The target was histidine triad nucleotide-binding protein.

Target sequence: MGCLFCNIINGKTPATKVYEDDTVFAFEDIHPQAPVHVLIVPKIHAERIEDLNSNNSFMMADVFLAVKEVAKIKGIDQKGYRVIINNGKSSGQVIWHIHVHVLGGKDNLGPMLLR

Starting nanobody sequence: QVQLQESGGGLVQPGGSLRLSCIASGRTFSIALVGWFRQVPGKERTFVSGITLAKGTTYYVNSVKGRFTISRDRAKNTVYLQMNSLKPEDTAVYYCAAFERGGPTTYWGQGTQVTVSS

Folding the sequences together gives this model.
């Protein structure tokens, strides 16, 4: 059984593409939690942050640069947005491929960190 | 399904140059990026330089910027690492690696020794 996000990257499973380059793929979340909710994934597969090492960590720079491109494409770069990585079971990660959520398109996304 | 063969290593004096080659064969259309890594005995293999196969975007660690140049010849399925101004600390086994597009697999070559000493 293959990875859902690898299947999306390779065109085996449909998704609404937002951005793609040689190392990164970005697509719409099918259950959006904000007017803009995009998932950004490295094309090189790693399940969790703990799987990053000196051989593959360079890909995360590309992922964060793609956040800028997605924010521009979606028109949220000036107003601001939230970037979330859910890492591991306790955070609610269910797809075992590192992915970054970009959430935006509202005046106030509300707090995630309580005082 | 992807085989990598490195060549071009050897013994060179400080300040000298070498050109490494990595020839890929097999199902190479599934590869997003080729990189060069190096390893000294007793230490982890570390990233040196990489190039994406579609657009040719290049990556370098800071310690080699300005001295090393990565390039590719798409017709020959070959990636090169031109290493200039070599220093003793560049001494290592150099490995070529190919990273699968949309998958977990990394293919490695057998390595080629680079030795920089007087």
């Amino acid at each position: 059984m293959g990875c859902l996000f690898c299947n999306i990257i390779n065109g085996k499973t449909p998704a609404t593409k937002v951005y793609e380059d040689d190392t990164v793929f970005a697509f719409e979340d099918i259950h959006p939690q904000a007017p803009v909710h995009v998932l950004i994934v490295p094309k090189i597969h790693a399940e969790r942050i703990e799987d990053l090492n000196s051989n593959n960590s360079f890909m995360m720079a590309d992922v964060f640069l793609a956040v800028k491109e997605v924010a521009k494409i979606k028109g949220i770069d000036q107003k601001g947005y939230r970037v979330i990585i859910n890492n591991g079971k306790s955070s609610g990660q269910v797809i075992w491929h590192i992915h970054v959520h970009v959430l935006g398109g509202k005046d106030n996304l509300g707090p995630m960190l309580l005082r | 399904q992807v085989q990598l063969q490195e060549s071009g290593g050897g013994l060179v004096q400080p300040g000298g140059s070498l050109r490494l080659s990595c020839i890929a064969s097999g199902r190479t259309f599934s590869i997003a990026l080729v990189g060069w890594f190096r390893q000294v005995p007793g230490k982890e293999r570390t990233f040196v330089s990489g190039i994406t196969l579609a657009k040719g975007t290049t990556y370098y660690v800071n310690s080699v910027k300005g001295r090393f140049t990565i390039s590719r010849d798409r017709a020959k399925n070959t990636v090169y690492l031109q290493m200039n101004s070599l220093k003793p600390e560049d001494t290592a086994v150099y490995y070529c690696a190919a990273f699968e597009r949309g998958g977990p697999t990394t293919y490695w070559g057998q390595g080629t020794q680079v030795t920089v000493s007087s």

All structures and binding outcomes described here were predicted by computation rather than measured.

## Round 1: p.Gly103Thr

The mutation p.Gly103Thr (numbered sequentially along the chain) replaced a glycine in the binder's CDR3 loop that had formed a backbone-to-backbone hydrogen bond with target His45. The variant was predicted to bind worse than the starting design, which remained the incumbent. It could not be placed reliably on the target. A branched side chain may have restricted the backbone shape that the bond required.

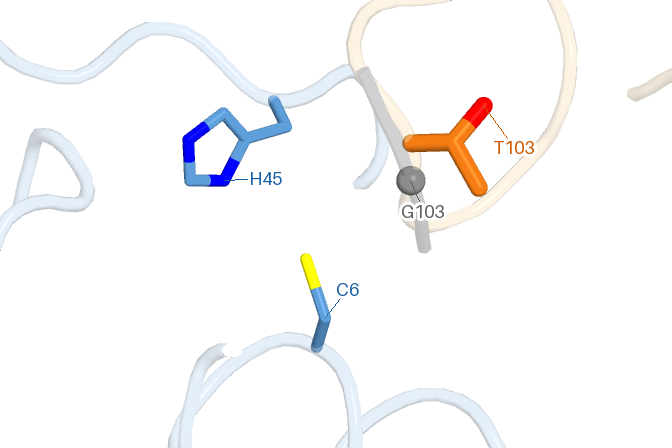
The site of p.Gly103Thr, with the old residue in gray, the new side chain in orange, and target Cys6 and His45 in blue. Only one of the repeated predictions is pictured each time, with dashes for its possible hydrogen bonds; a bond that most other predictions lack is treated as absent in the text.

## Round 2: p.Thr52Asn

In CDR2, p.Thr52Asn changed a threonine that had both hydrogen-bonded to and rested against target Asp22, a loop residue. Predicted binding was reduced, and no dependable complex emerged. Asparagine can also donate hydrogen bonds, so the position of the threonine hydroxyl probably mattered more than polarity alone.

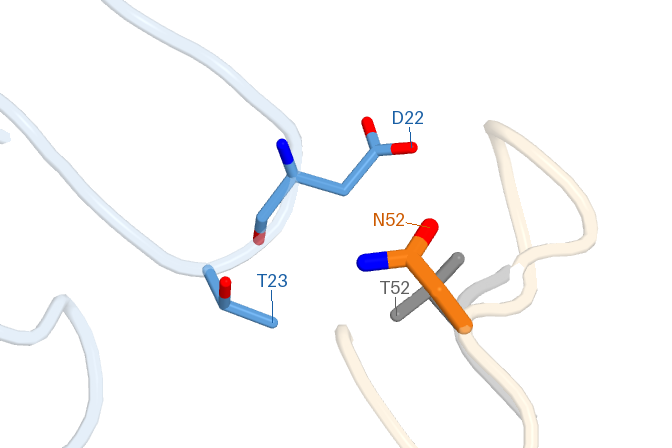
Close-up of p.Thr52Asn with target Asp22 and Thr23.

## Round 3: p.Phe99Gln

Binder Phe99, in CDR3, had lain against target Ile44 and Phe58. With p.Phe99Gln, the modelled interaction got weaker. The variant's position on the target was uncertain, but a flexible, polar amide was presumably a poor substitute for an aromatic ring beside two hydrophobic side chains.

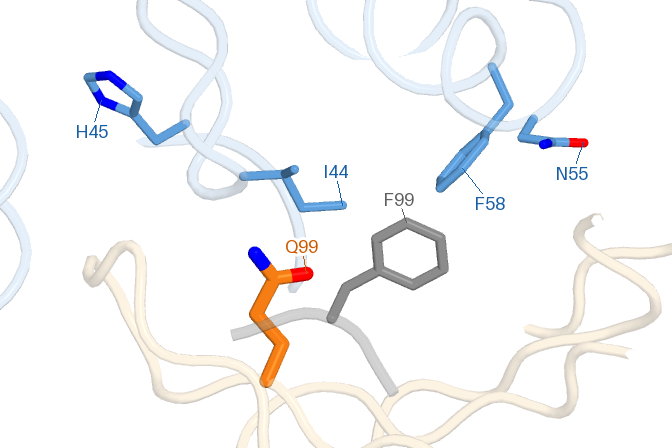
The mutation p.Phe99Gln, shown with target Ile44, His45, Asn55 and Phe58.

## Round 4: p.Tyr59Trp

The CDR2 mutation p.Tyr59Trp enlarged a residue that had contacted and hydrogen-bonded to Asp62 in a target helix. It was predicted to weaken binding and gave no trustworthy binding geometry. Tryptophan is also aromatic, but its bulk, or the loss of a hydroxyl suited to the target's carboxylate, may have spoiled the fit.

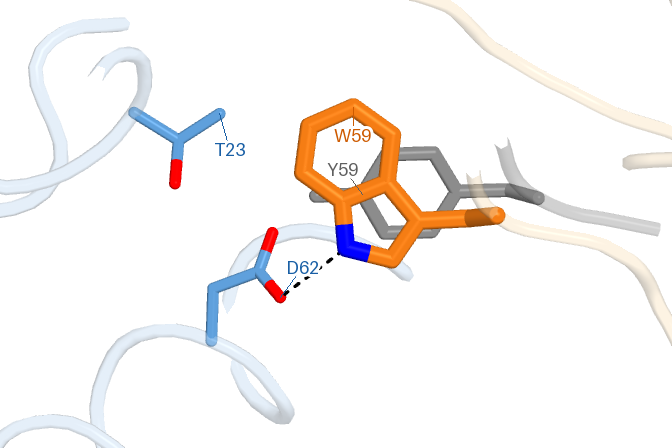
Target Thr23 and Asp62 around p.Tyr59Trp.

## Round 5: p.Thr105Phe

With p.Thr105Phe, an aromatic ring was placed at a CDR3 position that had made no persistent contact with the target. Predicted binding was essentially unchanged, and the mutation was not kept. The phenylalanine found no lasting partner either, which suggested that this side chain lay outside the interface.

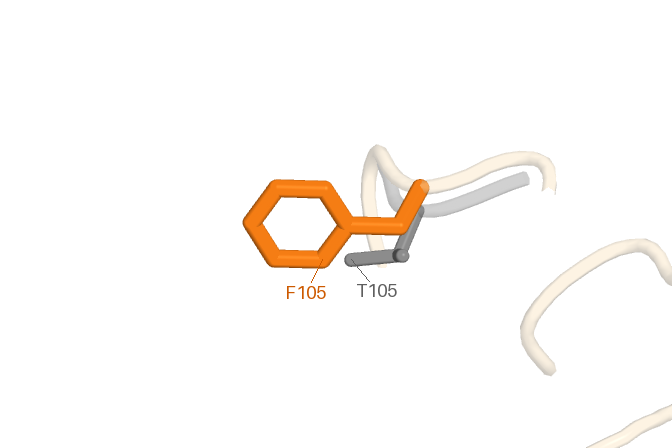
Close-up of p.Thr105Phe, with no target residue near enough to be drawn.

## Round 6: p.Leu33Ser

In CDR1, p.Leu33Ser exchanged a leucine that had pressed against target Phe58 for a small polar residue. The variant was inferior by the score, and its docking was unresolved. Serine likely offered too little nonpolar surface to cover the target's aromatic ring.

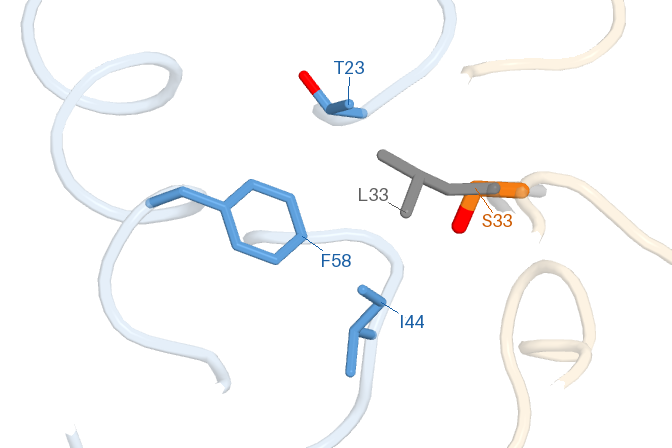
The site of p.Leu33Ser with target Thr23, Ile44 and Phe58.

## Round 7: p.Pro104Gly

The mutation p.Pro104Gly removed a CDR3 proline ring that had rested on target His45. The modelled interaction got weaker, with no reliable arrangement of the two chains. Proline restrains a backbone whereas glycine frees it, so the loop may have lost both a contact and its preformed shape.

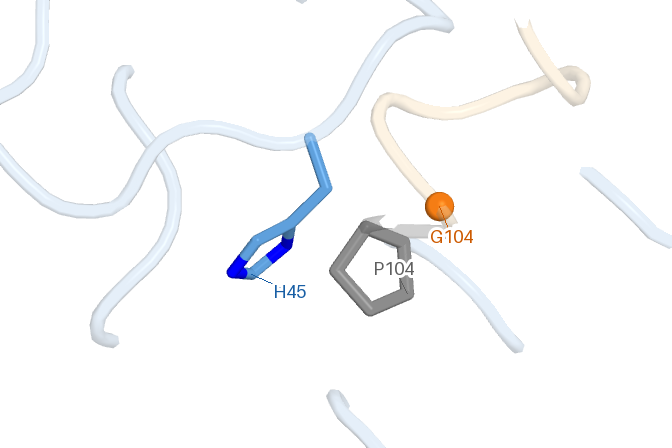
The p.Pro104Gly variant laid onto the earlier design's pose, with target His45.

## Round 8: p.Leu33Ile, p.Val34Ile and p.Thr106Ile

Three isoleucines were introduced together, by p.Leu33Ile and p.Val34Ile in CDR1 and p.Thr106Ile in CDR3. Binder Leu33 had touched target Phe58, while the other two residues had no regular target partner. The combination was predicted to bind better and replaced the starting design as the incumbent.

Binder Ile33 kept target Phe58 and added target Thr23, binder Ile106 grazed target Asn55, and binder Ile34 still made no consistent contact. Elsewhere, binder Tyr59 reached target Phe58 and binder Phe99 reached target Asn55. Closer packing around the target's Phe58 was a plausible cause, although no single mutation could be credited.

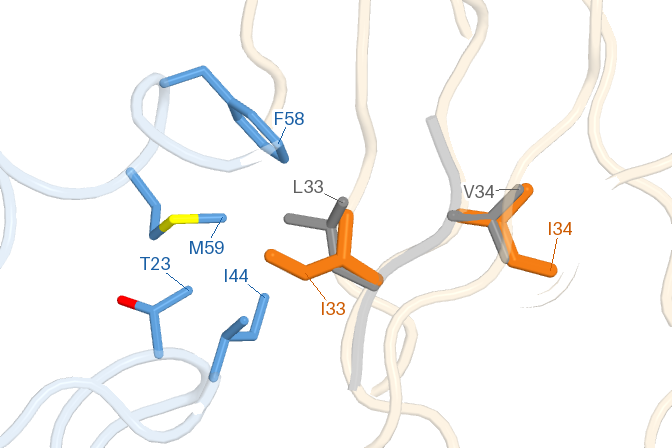
Close-up of p.Leu33Ile and p.Val34Ile with target Thr23, Ile44, Phe58 and Met59.

## Round 9: p.Ile106Leu

The mutation p.Ile106Leu moved the branch point of a CDR3 side chain that had only brushed target Asn55. Predicted binding was greatly reduced relative to the new incumbent, and the variant had no well-defined placement. So faint a contact did not explain so large a loss; an effect on the loop's shape was possible.

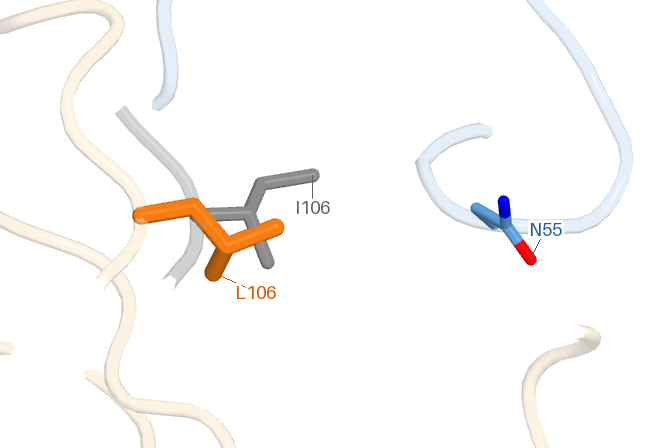
The mutation p.Ile106Leu, shown with target Asn55.

## Round 10: p.Thr52Ala

Binder Thr52, which had hydrogen-bonded to and leaned on target Asp22, was trimmed by p.Thr52Ala. This variant was predicted to bind far worse. No credible complex was obtained, but alanine has no hydroxyl to offer a carboxylate. Together with the asparagine result, this suggested that the CDR2 site needed a donor with threonine's short reach.

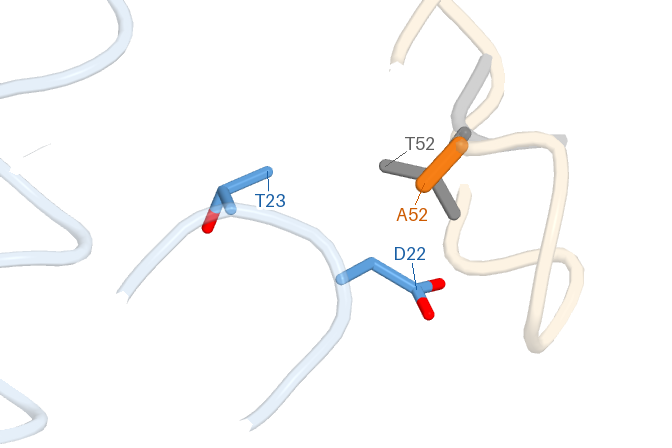
Target Asp22 and Thr23 around p.Thr52Ala.

## Round 11: p.Gly102Gln

In CDR3, p.Gly102Gln added a side chain to a glycine whose backbone had hydrogen-bonded to target Asn10 and to the backbone of target Lys43. The modelled interaction got much weaker, and the binding mode became uncertain. Such close main-chain contact probably left little room for a side chain.

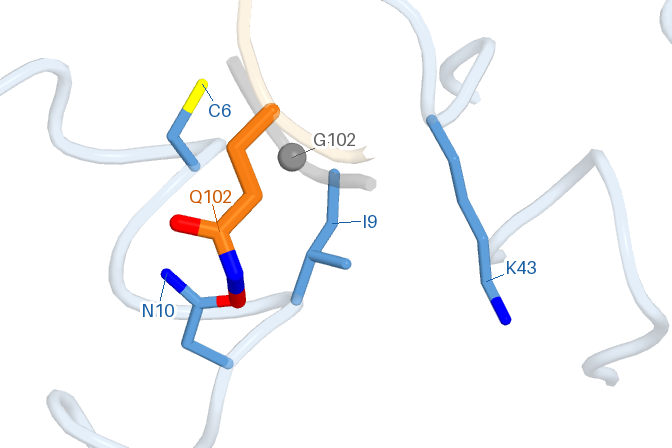
The site of p.Gly102Gln with target Cys6, Ile9, Asn10 and Lys43.

## Round 12: p.Ala32Gly, p.Arg101Gln and p.Ile106Leu

This round combined p.Ala32Gly in CDR1 with p.Arg101Gln and p.Ile106Leu in CDR3. Binder Ala32 and Ile106 had made marginal contact with target Asp22 and Asn55, respectively, and binder Arg101 had hydrogen-bonded to target Asn10 through both backbone and side chain.

By the score, the variant was far inferior to the incumbent, and it could not be positioned with confidence. Because p.Ile106Leu alone had already caused a large loss, the effects of the other two mutations remained unknown.

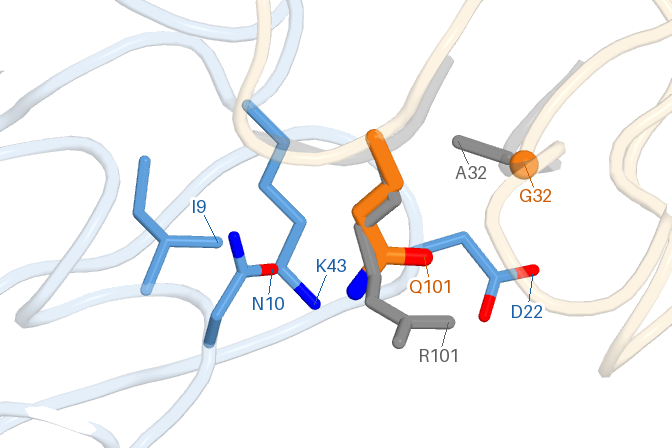
Close-up of p.Arg101Gln and p.Ala32Gly with target Ile9, Asn10, Asp22 and Lys43.

## Round 13: p.Phe99Tyr

The mutation p.Phe99Tyr added a hydroxyl to the CDR3 ring that had contacted target Ile44, Asn55 and Phe58. It was predicted to weaken binding. The tyrosine stayed against target Ile44 and Phe58, but hydrogen-bonded to the backbone of target Asn55 in place of the earlier packing. That bond may not have repaid the cost of burying a polar group.

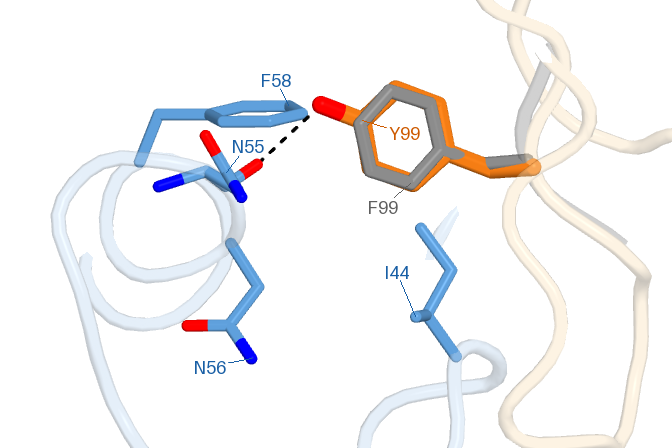
The mutation p.Phe99Tyr, shown with target Ile44, Asn55, Asn56 and Phe58.

## Round 14: p.Lys55His

In CDR2, p.Lys55His replaced a lysine that had lain against target Asp22 and hydrogen-bonded to it only through the binder's backbone. Predicted binding was greatly improved, and the variant became the incumbent.

The histidine preserved both contacts and added a side-chain hydrogen bond to target Asp22, while binder Ile33 shifted from target Thr23 to target Met59. The compact imidazole ring probably presented a donor to the carboxylate more precisely than the long lysine, which had formed no salt bridge despite its charge.

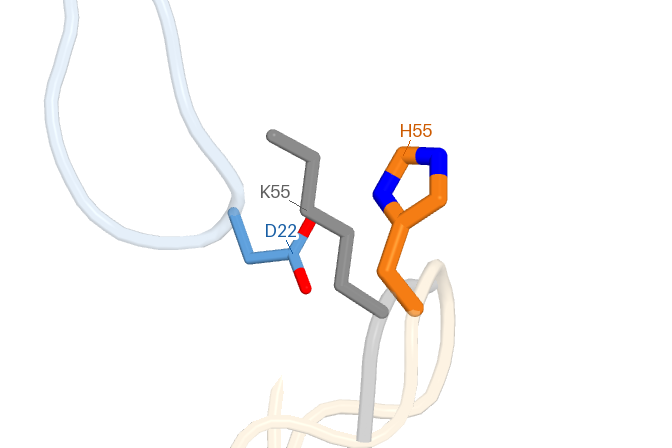
Close-up of p.Lys55His with target Asp22.

## Round 15: p.Phe99Met

In the incumbent, binder Phe99 had contacted target Ile44, Asn55, Asn56 and Phe58. After p.Phe99Met, the design was predicted to bind far worse and lacked a reliable orientation on the target. Hydrophobicity alone seemed insufficient here. Tyrosine had preserved the binding mode where glutamine and methionine had not, which pointed to a need for a flat, rigid ring.

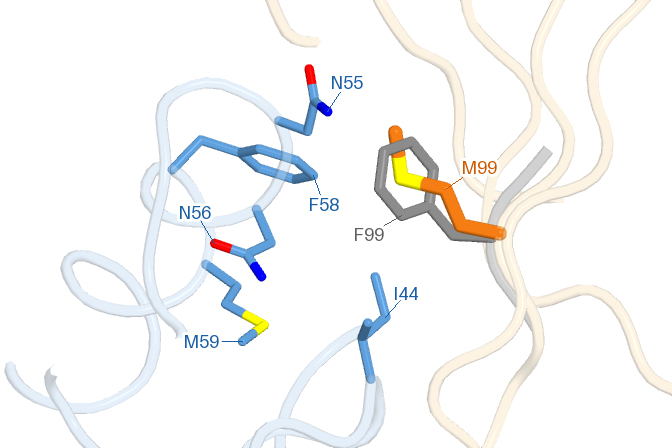
Target Ile44, Asn55, Asn56, Phe58 and Met59 around p.Phe99Met.

## Round 16: p.Gly102Leu

The mutation p.Gly102Leu put a hydrophobic side chain on the CDR3 glycine whose backbone had bonded to target Asn10 and Lys43. It was predicted to weaken binding sharply, and no convincing complex formed in the model. With polar glutamine and nonpolar leucine both disfavored, the likely obstacle was bulk or the loss of glycine's backbone freedom.

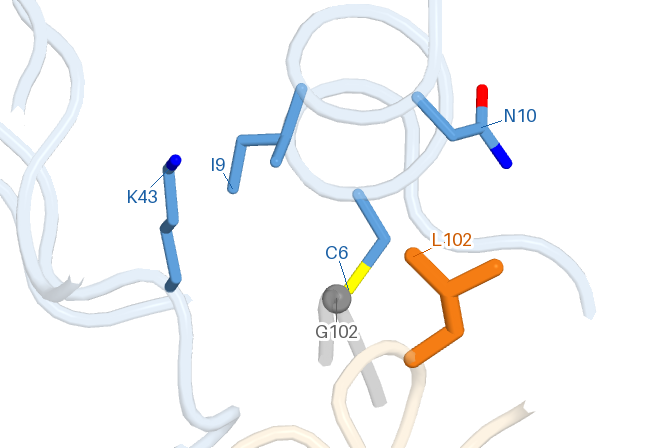
The site of p.Gly102Leu with target Cys6, Ile9, Asn10 and Lys43.

## Round 17: p.Ala32Leu

In CDR1, p.Ala32Leu lengthened a side chain that, in the incumbent, had only just reached target Ile44. The modelled interaction got stronger, and the mutation was carried forward. The leucine lay against target Lys43, and binder Phe99 gained contact with target Met59. The larger residue probably filled spare space beside the target lysine, whose long hydrocarbon stem can accept nonpolar packing.

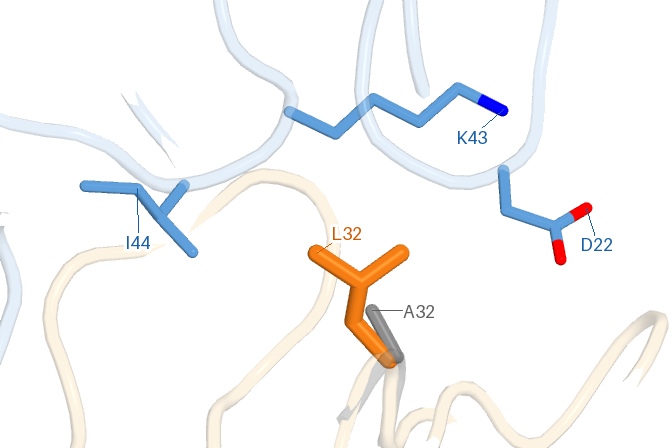
The mutation p.Ala32Leu, shown with target Asp22, Lys43 and Ile44.

## Round 18: p.Tyr59Asn

The mutation p.Tyr59Asn shortened the CDR2 residue that had spanned target Phe58, Met59 and Asp62 and hydrogen-bonded to the last of these. Predicted binding was strongly reduced.

The asparagine made no lasting target contact, and binder Phe99 lost target Asn55, Asn56 and Met59. A new hydrogen bond from binder framework Glu44 to target Ser54 did not compensate. Given the tryptophan result, the site appeared to need tyrosine's particular pairing of ring and hydroxyl.

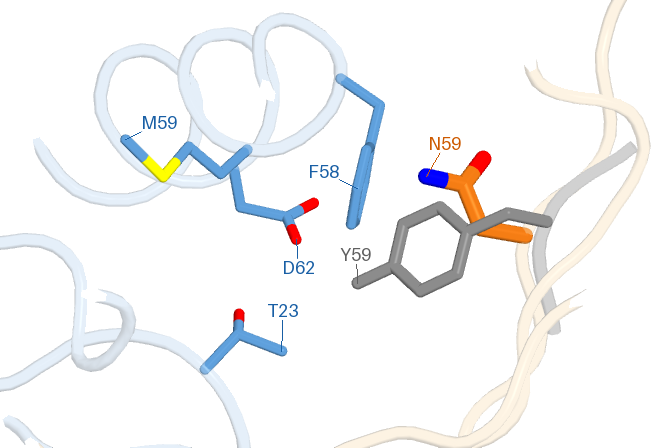
Close-up of p.Tyr59Asn with target Thr23, Phe58, Met59 and Asp62.

## Round 19: p.Leu32Phe, p.Gly103Glu and p.Pro104Gly

The CDR1 mutation p.Leu32Phe was combined with p.Gly103Glu and p.Pro104Gly in CDR3. Binder Leu32 had touched target Lys43, while binder Gly103 and Pro104 had held target His45 by a backbone hydrogen bond and by packing, respectively. The variant was predicted to bind far worse and was not kept.

Binder Phe32 contacted target Thr23, Lys43, Ile44 and Met59. Binder Glu103 touched target Gly2, Cys3, Cys6 and His45 and hydrogen-bonded to the backbone of target Cys3, whereas binder Gly104 had no stable partner. The backbone bond with target His45 passed to binder Gly102. Binder Thr57 lost a hydrogen bond to target Asp22, and binder Tyr59 and Phe99 lost contact with target Met59 and Asn56, respectively.

The new contacts thus seemed to come at the expense of established ones. Earlier losses at binder positions 103 and 104 made the CDR3 mutations plausible causes, but the effect of p.Leu32Phe could not be separated.

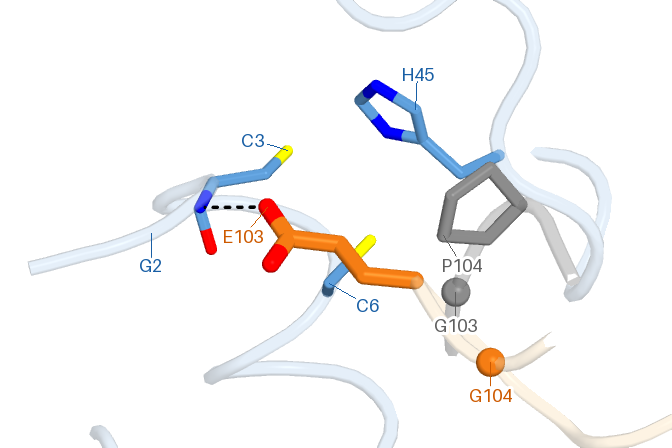
The sites of p.Gly103Glu and p.Pro104Gly with target Gly2, Cys3, Cys6 and His45.

## The final design

The best design was the incumbent from round 17, which carried p.Ala32Leu, p.Leu33Ile, p.Val34Ile, p.Lys55His and p.Thr106Ile. It was predicted to bind far better than the starting design, and its interface was modelled with confidence.

Final nanobody sequence: QVQLQESGGGLVQPGGSLRLSCIASGRTFSILIIGWFRQVPGKERTFVSGITLAHGTTYYVNSVKGRFTISRDRAKNTVYLQMNSLKPEDTAVYYCAAFERGGPTIYWGQGTQVTVSS

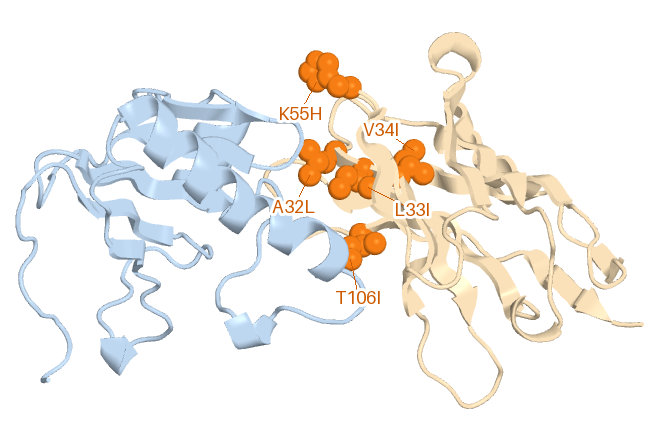
The whole final complex, with the target in pale blue, the binder in pale orange and the side chains that differ from the start as orange spheres.

## What the predictions favored

The predictions favored closely fitted nonpolar side chains around target Ile44, Phe58 and Met59. On the binder, these were phenylalanine at 99, a branched aliphatic residue at 33, and tyrosine at 59, which also hydrogen-bonded to target Asp62. Leucine at binder position 32 extended the packing to target Lys43. In the binder's framework, Phe47 met target Phe58, and Phe37 and Trp108 met target Asn55, although these positions were not varied.

Two polar regions completed the modelled interface. Target Asp22 was best served by compact hydrogen-bond donors, namely binder Thr52 and His55, alongside the untested Thr57. Target Asn10, Lys43 and His45 were engaged largely through the CDR3 backbone, where binder Arg101 was followed by a favored run of glycines at 102 and 103 and proline at 104.

The predictions argued against adding side chains to those glycines, removing the proline, replacing binder Thr52, altering the rings at binder positions 59 and 99, or making position 33 small and polar. Leucine at binder position 106 was also disfavored, for reasons the contacts did not reveal. Overall, additional contacts were predicted to help when they left the existing hydrogen bonds and aromatic packing intact.